# Shaping a minibinder for a cupin domain protein

The binder covers a largely hydrophobic stretch of β-sheet, edged by loops and a short helix, on a cupin domain protein from Rhodobacterales.

Target sequence: MYKTITKAVLALLLSSTLAFAHDGERPTEHKGVSVSDRNALELGAQIPAMEGFQVRIRTVTVEPGGIVAAHDHSTRPGAYFVVRGDGINEYRADGTKVLVPAGTAVLEGREVDHWIVNEGGEAVFFVFDIVPVE

The 76-residue minibinder lays its first and third helices across this surface.

Starting sequence: QQQLSPGSRIALRALREFVEAFFDYSEGRLTLRELRRVIRRIERAARSRDLNAEERNFLNGMIRFLRALEEYVESQ

Backbone model:
Amino acid sequence: MYKTITKAVLALLLSSTLAFAHDGERPTEHKGVSVSDRNALELGAQIPAMEGFQVRIRTVTVEPGGIVAAHDHSTRPGAYFVVRGDGINEYRADGTKVLVPAGTAVLEGREVDHWIVNEGGEAVFFVFDIVPVE
Amino acid sequence: QQQLSPGSRIALRALREFVEAFFDYSEGRLTLRELRRVIRRIERAARSRDLNAEERNFLNGMIRFLRALEEYVESQ
């Protein structure tokens, strides 16, 4: 029998046309967030647009009640996959709120400006992004 | 244009396969068989003597990511 990966959860690509940082409180500091398994690769000159950039992959763990501080992806496109958790609340700068359950892969294009609040049990997600080399 | 090292070429090819698999999963198009095939290819690439430590560690991170995805899918 052929087993197919069934996607029951919508991956949301939200565009933020403007940074309306005026609405509500945007958390500025991480709370209950740890990062492990950090791996990075500097990208080579064969891809001119990637010169001076690195790709990173890492594990992010968010405690119950934890908060991933607000940030944008205008200079760091990426994605994350929720490995474990009861669902994390992703808040977007445009006022959108989405519950992101385990098994969800979320693309974080240049227009994404968001933060995350974990109101459930411990959440674990894998993240990759492309960022400038510091 | 500069030439990439053999290890860098391996790592970039693996990254492309990883990103494509992730994208396909996010759109509900990735089968378990396809996911396992990608994992096996990246695992084979991670054993190449052409990789430096940074490149090998990066491929291992991608494998860990894809294995977590595989485990989740198998549990559904």
């Amino acid at each position: 029998m052929y087993k197919t990966i069934t996607k029951a959860v919508l991956a949301l690509l939200l565009s933020s046309t403007l940074a309306f940082a005026h609405d509500g409180e945007r958390p500025t500091e991480h709370k209950g967030v740890s990062v492990s398994d950090r791996n990075a690769l500097e990208l080579g000159a064969q891809i001119p647009a990637m010169e001076g950039f690195q790709v990173r992959i890492r594990t992010v763990t968010v405690e119950p009640g934890g908060i991933v501080a607000a940030h944008d992806h205008s200079t760091r496109p990426g994605a994350y996959f929720v490995v474990r958790g009861d669902g994390i609340n992703e808040y977007r700068a445009d006022g959108t709120k989405v519950l992101v359950p385990a098994g969800t892969a979320v693309l974080e294009g240049r227009e994404v400006d968001h933060w995350i609040v974990n109101e459930g049990g411990e959440a674990v997600f894998f993240v990759f992004d492309i960022v400038p080399v510091e | 244009q500069q030439q990439l090292s053999p290890g860098s070429r391996i790592a970039l090819r693996a990254l492309r396969e990883f990103v494509e698999a992730f994208f396909d999963y996010s759109e509900g198009r990735l089968t378990l068989r396809e996911l396992r095939r990608v994992i096996r290819r990246i695992e084979r690439a991670a054993r190449s003597r052409d990789l430096n430590a940074e490149e090998r560690n990066f491929l291992n991170g991608m494998i860990r990511f894809l294995r977590a995805l595989e485990e989740y899918v198998e549990s559904q």

All structures and binding effects here are computed predictions, and experiments might show something different. Each mutant carries changes to the binder and is compared with the parent, the best design so far, which stays in place unless a mutant improves on it.

## 1. E54Q and F65M

Binder Glu54 rests on target Leu41 and hydrogen-bonds to the Glu42 backbone, while binder Phe65 meets target Ile57, Phe81 and Phe126. What do E54Q and F65M do?

The mutant is predicted to bind more weakly. It has no reliable pose, so contacts cannot explain the loss or assign it to either change.

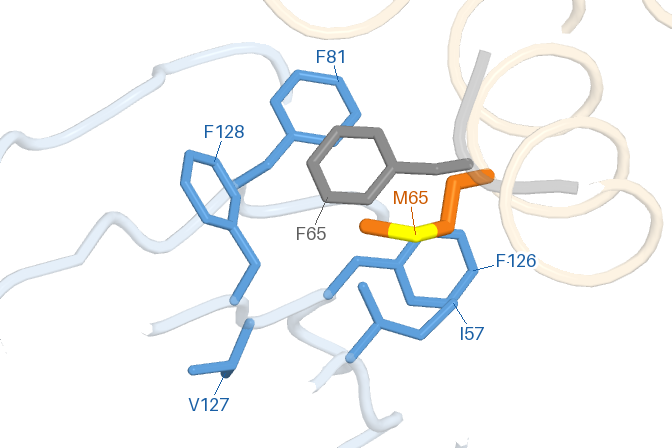
F65M near target Ile57, Phe81 and Phe126, with the old side chain gray, the new one orange and target residues blue. In every panel, a dashed line is a polar contact in that particular model; the text follows the consensus of the predictions, so the two can differ.

## 2. A11Y and E54W

Binder Ala11 grazes target Leu41, which binder Glu54 also contacts. How do A11Y and E54W fare?

Weaker binding is predicted, with the binder's placement uncertain. Two large rings may be too much around the same leucine.

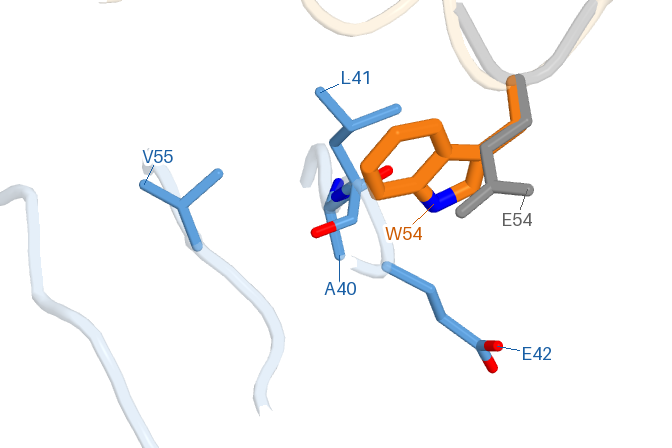
E54W, overlaid on the parent's pose, near target Leu41 and Glu42.

## 3. F58Y and V73I

Binder Phe58 nestles among target Ala40, Leu41, Val55 and Ile57; binder Val73 makes no lasting contact. What follows from F58Y and V73I?

This pair is predicted to bind more weakly. No dependable pose emerges, but tyrosine's hydroxyl could be costly to bury among nonpolar side chains.

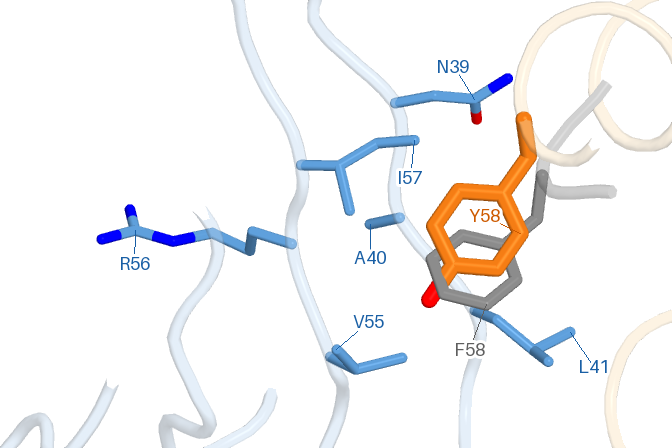
F58Y among target Ala40, Leu41, Val55 and Ile57.

## 4. V19A and N57A

Binder Val19 touches target Phe128, and the backbone of binder Asn57 hydrogen-bonds to target Asn39. What happens with V19A and N57A?

Predicted binding weakens, and the pose is unresolved. Alanine can still form a backbone hydrogen bond, so lost packing at position 19 is a plausible cause.

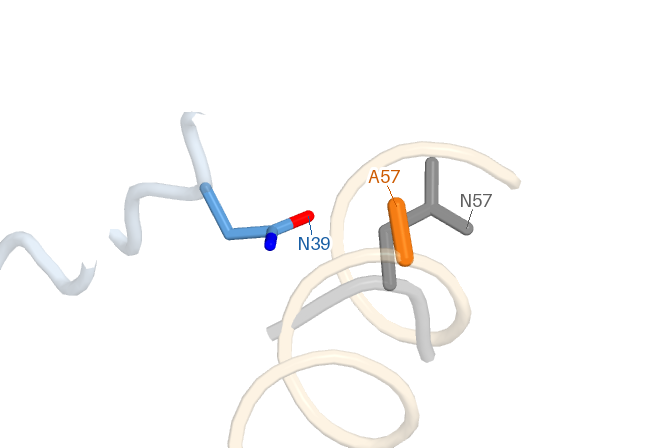
N57A beside target Asn39.

## 5. Y25F and F65Y

Binder Tyr25 contacts target Phe81, Gly103 and Ala105, hydrogen-bonding to the glycine's backbone. Binder Phe65 lies against target Ile57, Phe81 and Phe126. What if Y25F removes one hydroxyl while F65Y adds another?

The mutant is expected to bind more weakly. Its contacts are uncertain, though the added hydroxyl may suit its hydrophobic surroundings poorly.

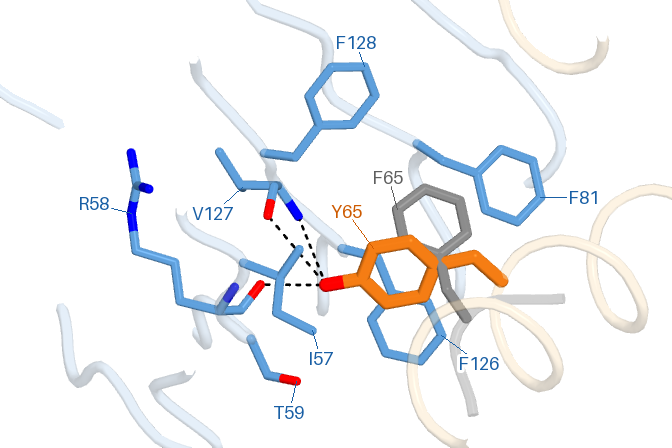
F65Y near target Ile57, Phe81 and Phe126.

## 6. L12N and F22Y

Binder Leu12 leans on target Ile47, and binder Phe22 on target Ala79, Tyr80, Ala105, Leu107 and Phe128. How do L12N and F22Y affect binding?

They weaken it in the prediction, leaving no trustworthy pose. Both put polar groups at hydrophobic contacts, where shedding water probably goes unrewarded.

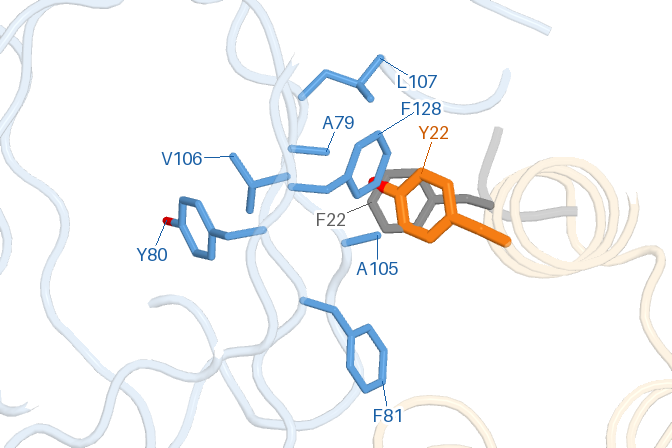
F22Y among target Ala79, Leu107 and Phe128.

## 7. G61A and F65D

Binder Gly61 skims target Asn39 and Ile57, a helical turn from where binder Phe65 covers target Ile57, Phe81 and Phe126. What comes of G61A with F65D?

The model predicts weaker binding and cannot place the binder reliably. Burying a charge in place of a ring is the likelier problem, although alanine could add crowding.

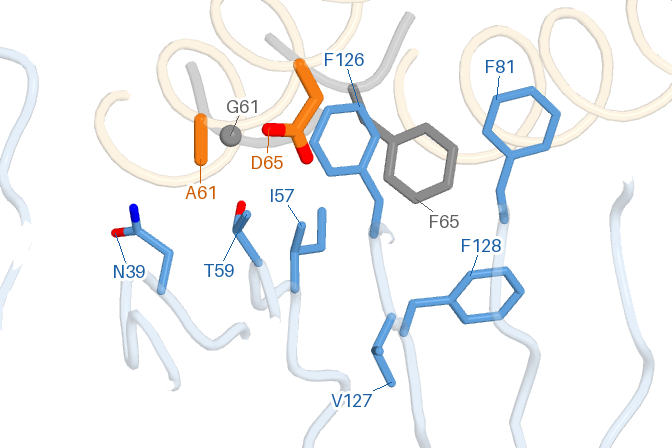
F65D and G61A near target Asn39, Ile57, Phe81 and Phe126.

## 8. A11V and E55Q

Binder Ala11 and Glu55 both brush target Leu41. What do A11V and E55Q bring?

This mutant is predicted to bind far more tightly and becomes the parent. Binder Val11 settles against target Leu41 and Gln46, and binder Gln55 hydrogen-bonds to that glutamine. Binder Ser8 also meets it, while binder Leu4 no longer does. Modest extra bulk and a polar partner may together secure this edge of the site, but neither change is tested alone.

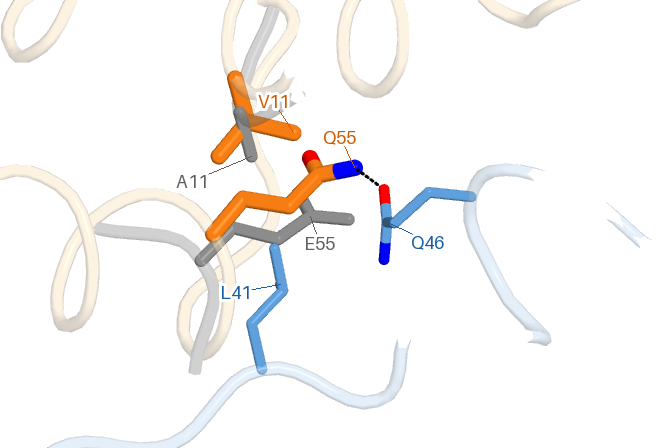
A11V and E55Q beside target Leu41 and Gln46.

## 9. V11A and M62W

Binder Val11 now contacts target Leu41 and Gln46, and binder Met62 touches target Ile57. Where do V11A and M62W lead?

Much weaker binding is predicted, without a settled pose. Alanine presumably gives up valine's packing, and tryptophan may not fit where flexible methionine does.

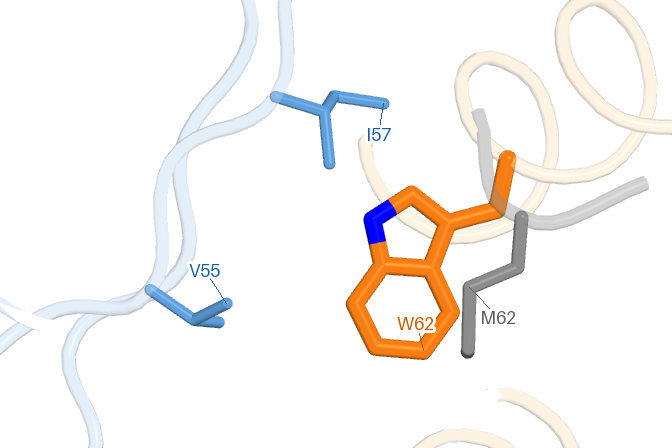
M62W near target Val55 and Ile57.

## 10. E54Q and L69F

Binder Glu54 engages target Leu41 and the Glu42 backbone, while binder Leu69 rests on target Phe81. What is the effect of E54Q with L69F?

The pair is predicted to bind much more tightly, and both changes join A11V and E55Q in the parent. Binder Gln54 loses the hydrogen bond and only grazes target Leu41. Binder Phe69 meets target Phe81, as does binder Phe22, which leaves target Ala79, Tyr80 and Ala105. Binder Leu4 gains target Ile47. An aromatic cluster around target Phe81 could explain the improvement, though the two changes cannot be separated.

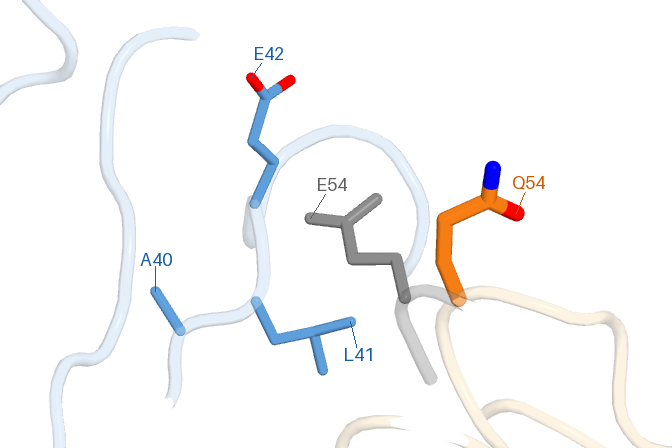
E54Q beside target Ala40, Leu41 and Glu42.

## 11. F58Y and F69Y

Binder Phe58 sits among target Asn39, Ala40, Leu41, Val55 and Ile57, and binder Phe69 adjoins target Phe81. How does the interface respond to F58Y and F69Y?

Computed binding is far weaker, and no clear pose forms. As suspected in mutant 3, a hydroxyl may be buried without a partner, here possibly at both sites.

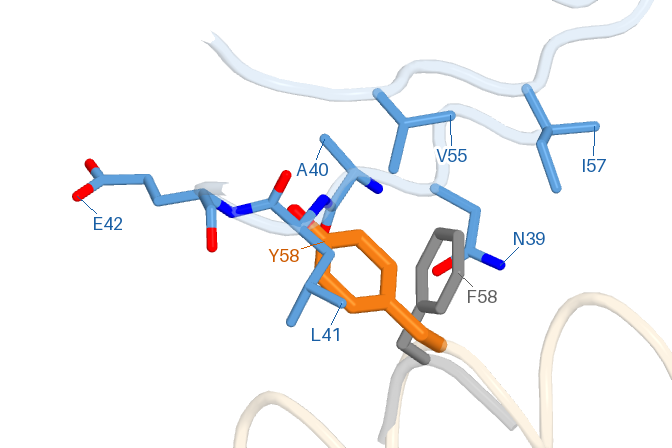
F58Y, overlaid on the parent's pose, near target Leu41, Val55 and Ile57.

## 12. L4E and F69L

Binder Leu4, in a loop, touches target Ile47, while binder Phe69 contacts target Phe81. What about L4E with F69L?

The mutant is predicted to bind far more weakly, with its position in doubt. A charge beside isoleucine, the loss of ring-to-ring packing, or both could be responsible.

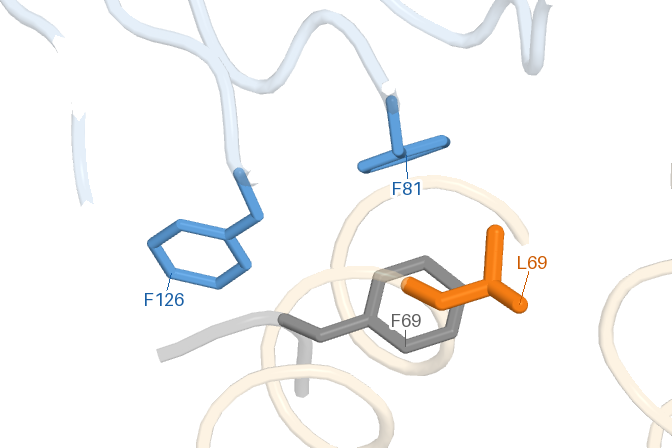
F69L near target Phe81 and Phe126.

## 13. F23R and Y25S

Binder Phe23 spans target Ala79, Ala105, Val106 and Leu107; binder Tyr25 covers target Phe81 and Gly103. What do F23R and Y25S do?

Predicted binding falls sharply, and no credible pose remains. Trading two rings for a charged side chain and a small polar one probably leaves this hydrophobic surface poorly covered.

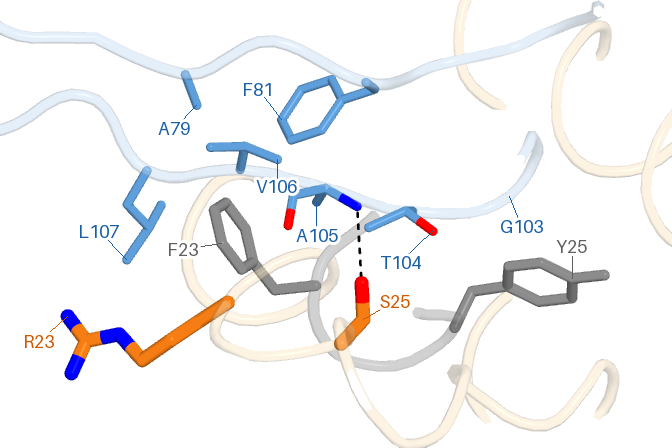
F23R and Y25S near target Phe81, Gly103, Ala105 and Leu107.

## 14. L4E and F23I

With binder Leu4 on target Ile47, and binder Phe23 across target Ala79 and Ala105 through Leu107, how do L4E and F23I fare?

This mutant is expected to bind much more weakly. Binder Glu4 merely brushes target Gln46 and Ile47, and binder Ile23 retains only target Leu107. Both sites lose packing, and isoleucine, though hydrophobic, seems to lack the ring's reach.

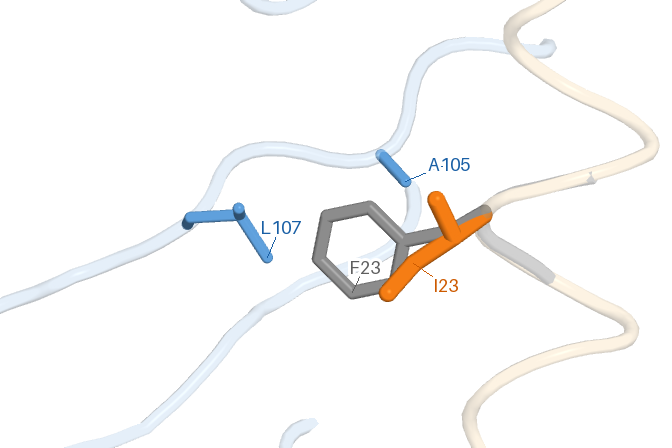
F23I near target Ala105 and Leu107, with the parent overlaid on the mutant's pose.

## 15. Q55R and F65M

Binder Gln55 hydrogen-bonds to target Gln46, and binder Phe65 now contacts target Asp37, Ile57, Arg58 and Phe126. What results from Q55R and F65M?

Predicted binding is about the same, so the parent stays. Binder Arg55 hydrogen-bonds to target Gln46 and the Ala45 backbone, while binder Met65 keeps the ring's partners except target Asp37. Losses at binder Phe58, Met62 and Tyr72 may offset the added bond. This design contains both changes from mutant 1, suggesting that their effect depends on context.

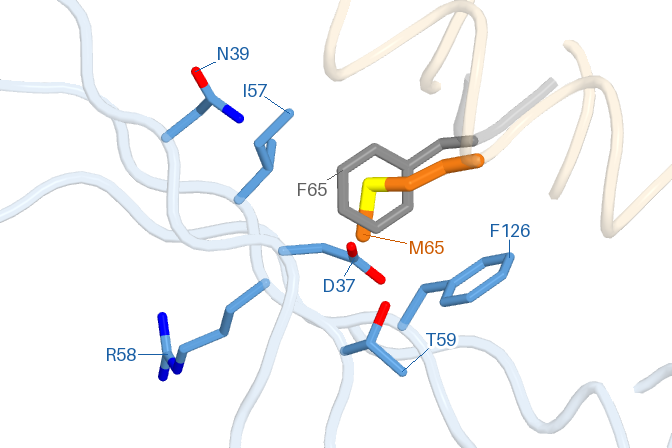
F65M near target Asp37, Ile57, Arg58 and Phe126.

## 16. Y25F and N57D

Binder Tyr25 lies on target Phe81 and Gly103, and binder Asn57 now just skims target Asn39. How do Y25F and N57D compare?

The prediction hardly moves, and neither change is kept. Binder Phe25 holds the same contacts, although binder Met62 loses target Ile57. The hydroxyl at position 25 appears dispensable in this parent.

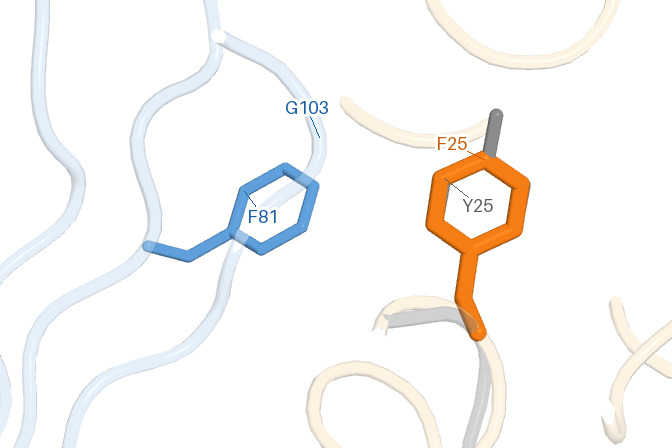
Y25F beside target Phe81 and Gly103.

## 17. F22Y and F58L

Binder Phe22 meets target Phe81, Phe126 and Phe128, while binder Phe58 covers the patch around target Leu41, Val55 and Ile57. What follows from F22Y and F58L?

Far weaker binding is predicted, with no dependable placement. A hydroxyl may disturb the aromatic cluster, and leucine may underfill the other patch.

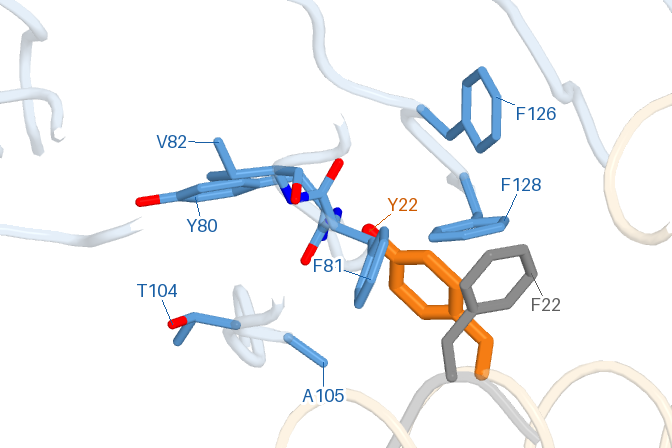
F22Y, overlaid on the parent's pose, near target Phe81, Phe126 and Phe128.

## 18. L12M and F22L

Binder Leu12 touches target Ile47, and binder Phe22 sits among target Phe81, Phe126 and Phe128. What happens with L12M and F22L?

The mutant is predicted to bind much more weakly. Binder Met12 reaches target Leu43, Gln46 and Ile47, but binder Leu22 keeps only target Phe81. Binder Phe18 and Met62 also lose target Ile57. Extra contact at the edge apparently cannot repay a loosened center.

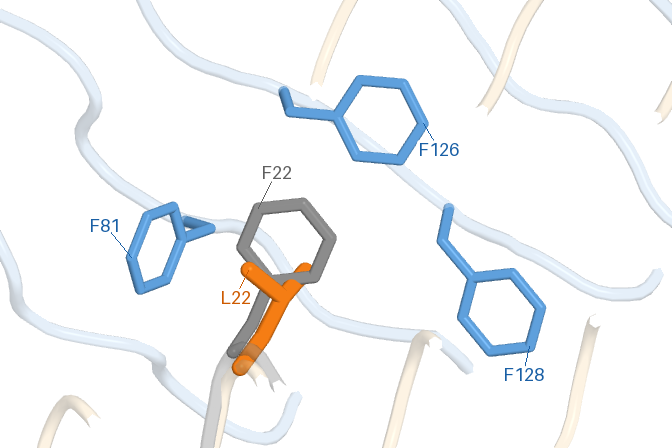
F22L near target Phe81, Phe126 and Phe128.

## 19. F18R and F23V

Binder Phe18 bridges target Ile57 and Phe128, and binder Phe23 covers target Ala79 and Ala105 through Leu107. What is the effect of F18R and F23V?

Modelled binding is far weaker, and the pose is uncertain. Arginine probably brings charge into the hydrophobic center, while valine likely covers less than the ring does.

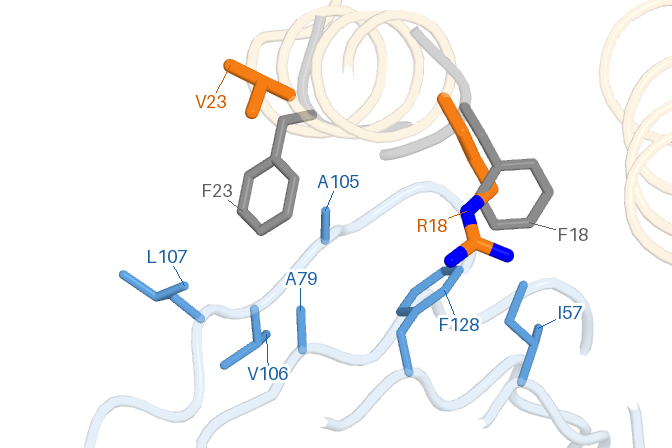
F23V and F18R, overlaid on the parent's pose, near target Ile57, Leu107 and Phe128.

## What this target wants

The best design is mutant 10, which carries A11V, E54Q, E55Q and L69F and is predicted to bind far more tightly than the start, with a confidently modelled interface.

Final sequence: QQQLSPGSRIVLRALREFVEAFFDYSEGRLTLRELRRVIRRIERAARSRDLNAQQRNFLNGMIRFLRAFEEYVESQ

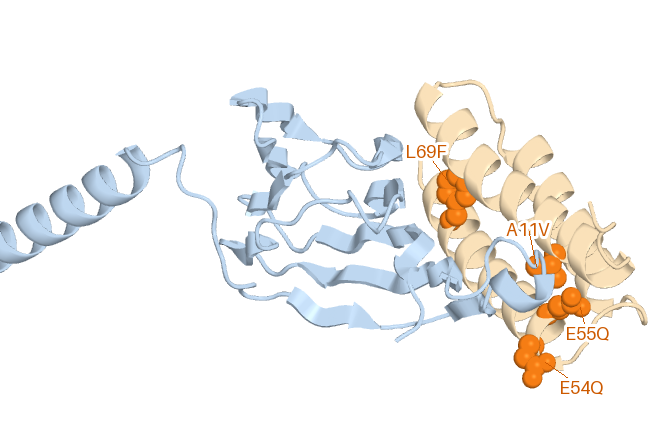
The final complex, with the target pale blue, the binder pale orange and side chains that differ from the start as orange spheres.

The predictions favor a broad aromatic face: binder Phe18, Phe22 and Phe69 over target Ile57, Phe81, Phe126 and Phe128, flanked by binder Phe58 near target Leu41 and binder Phe23 along target Ala105 through Leu107. Binder Tyr72 adds hydrogen bonds to the target backbone at Ala102 and Gly103. Position 25 appears to accept tyrosine or phenylalanine, and position 65 can take methionine in at least one setting.

At the edge formed by target Leu41, Gln46 and Ile47, they favor aliphatic side chains at binder positions 4, 11 and 12, with a hydrogen-bond donor such as glutamine at 55.

They disfavor charges at hydrophobic contacts, hydroxyls on binder rings 22, 58, 65 and 69, smaller side chains at 22 and 23, and very bulky ones at 11, 54 and 62. Because every mutant pairs two changes, these preferences for single positions remain inferences.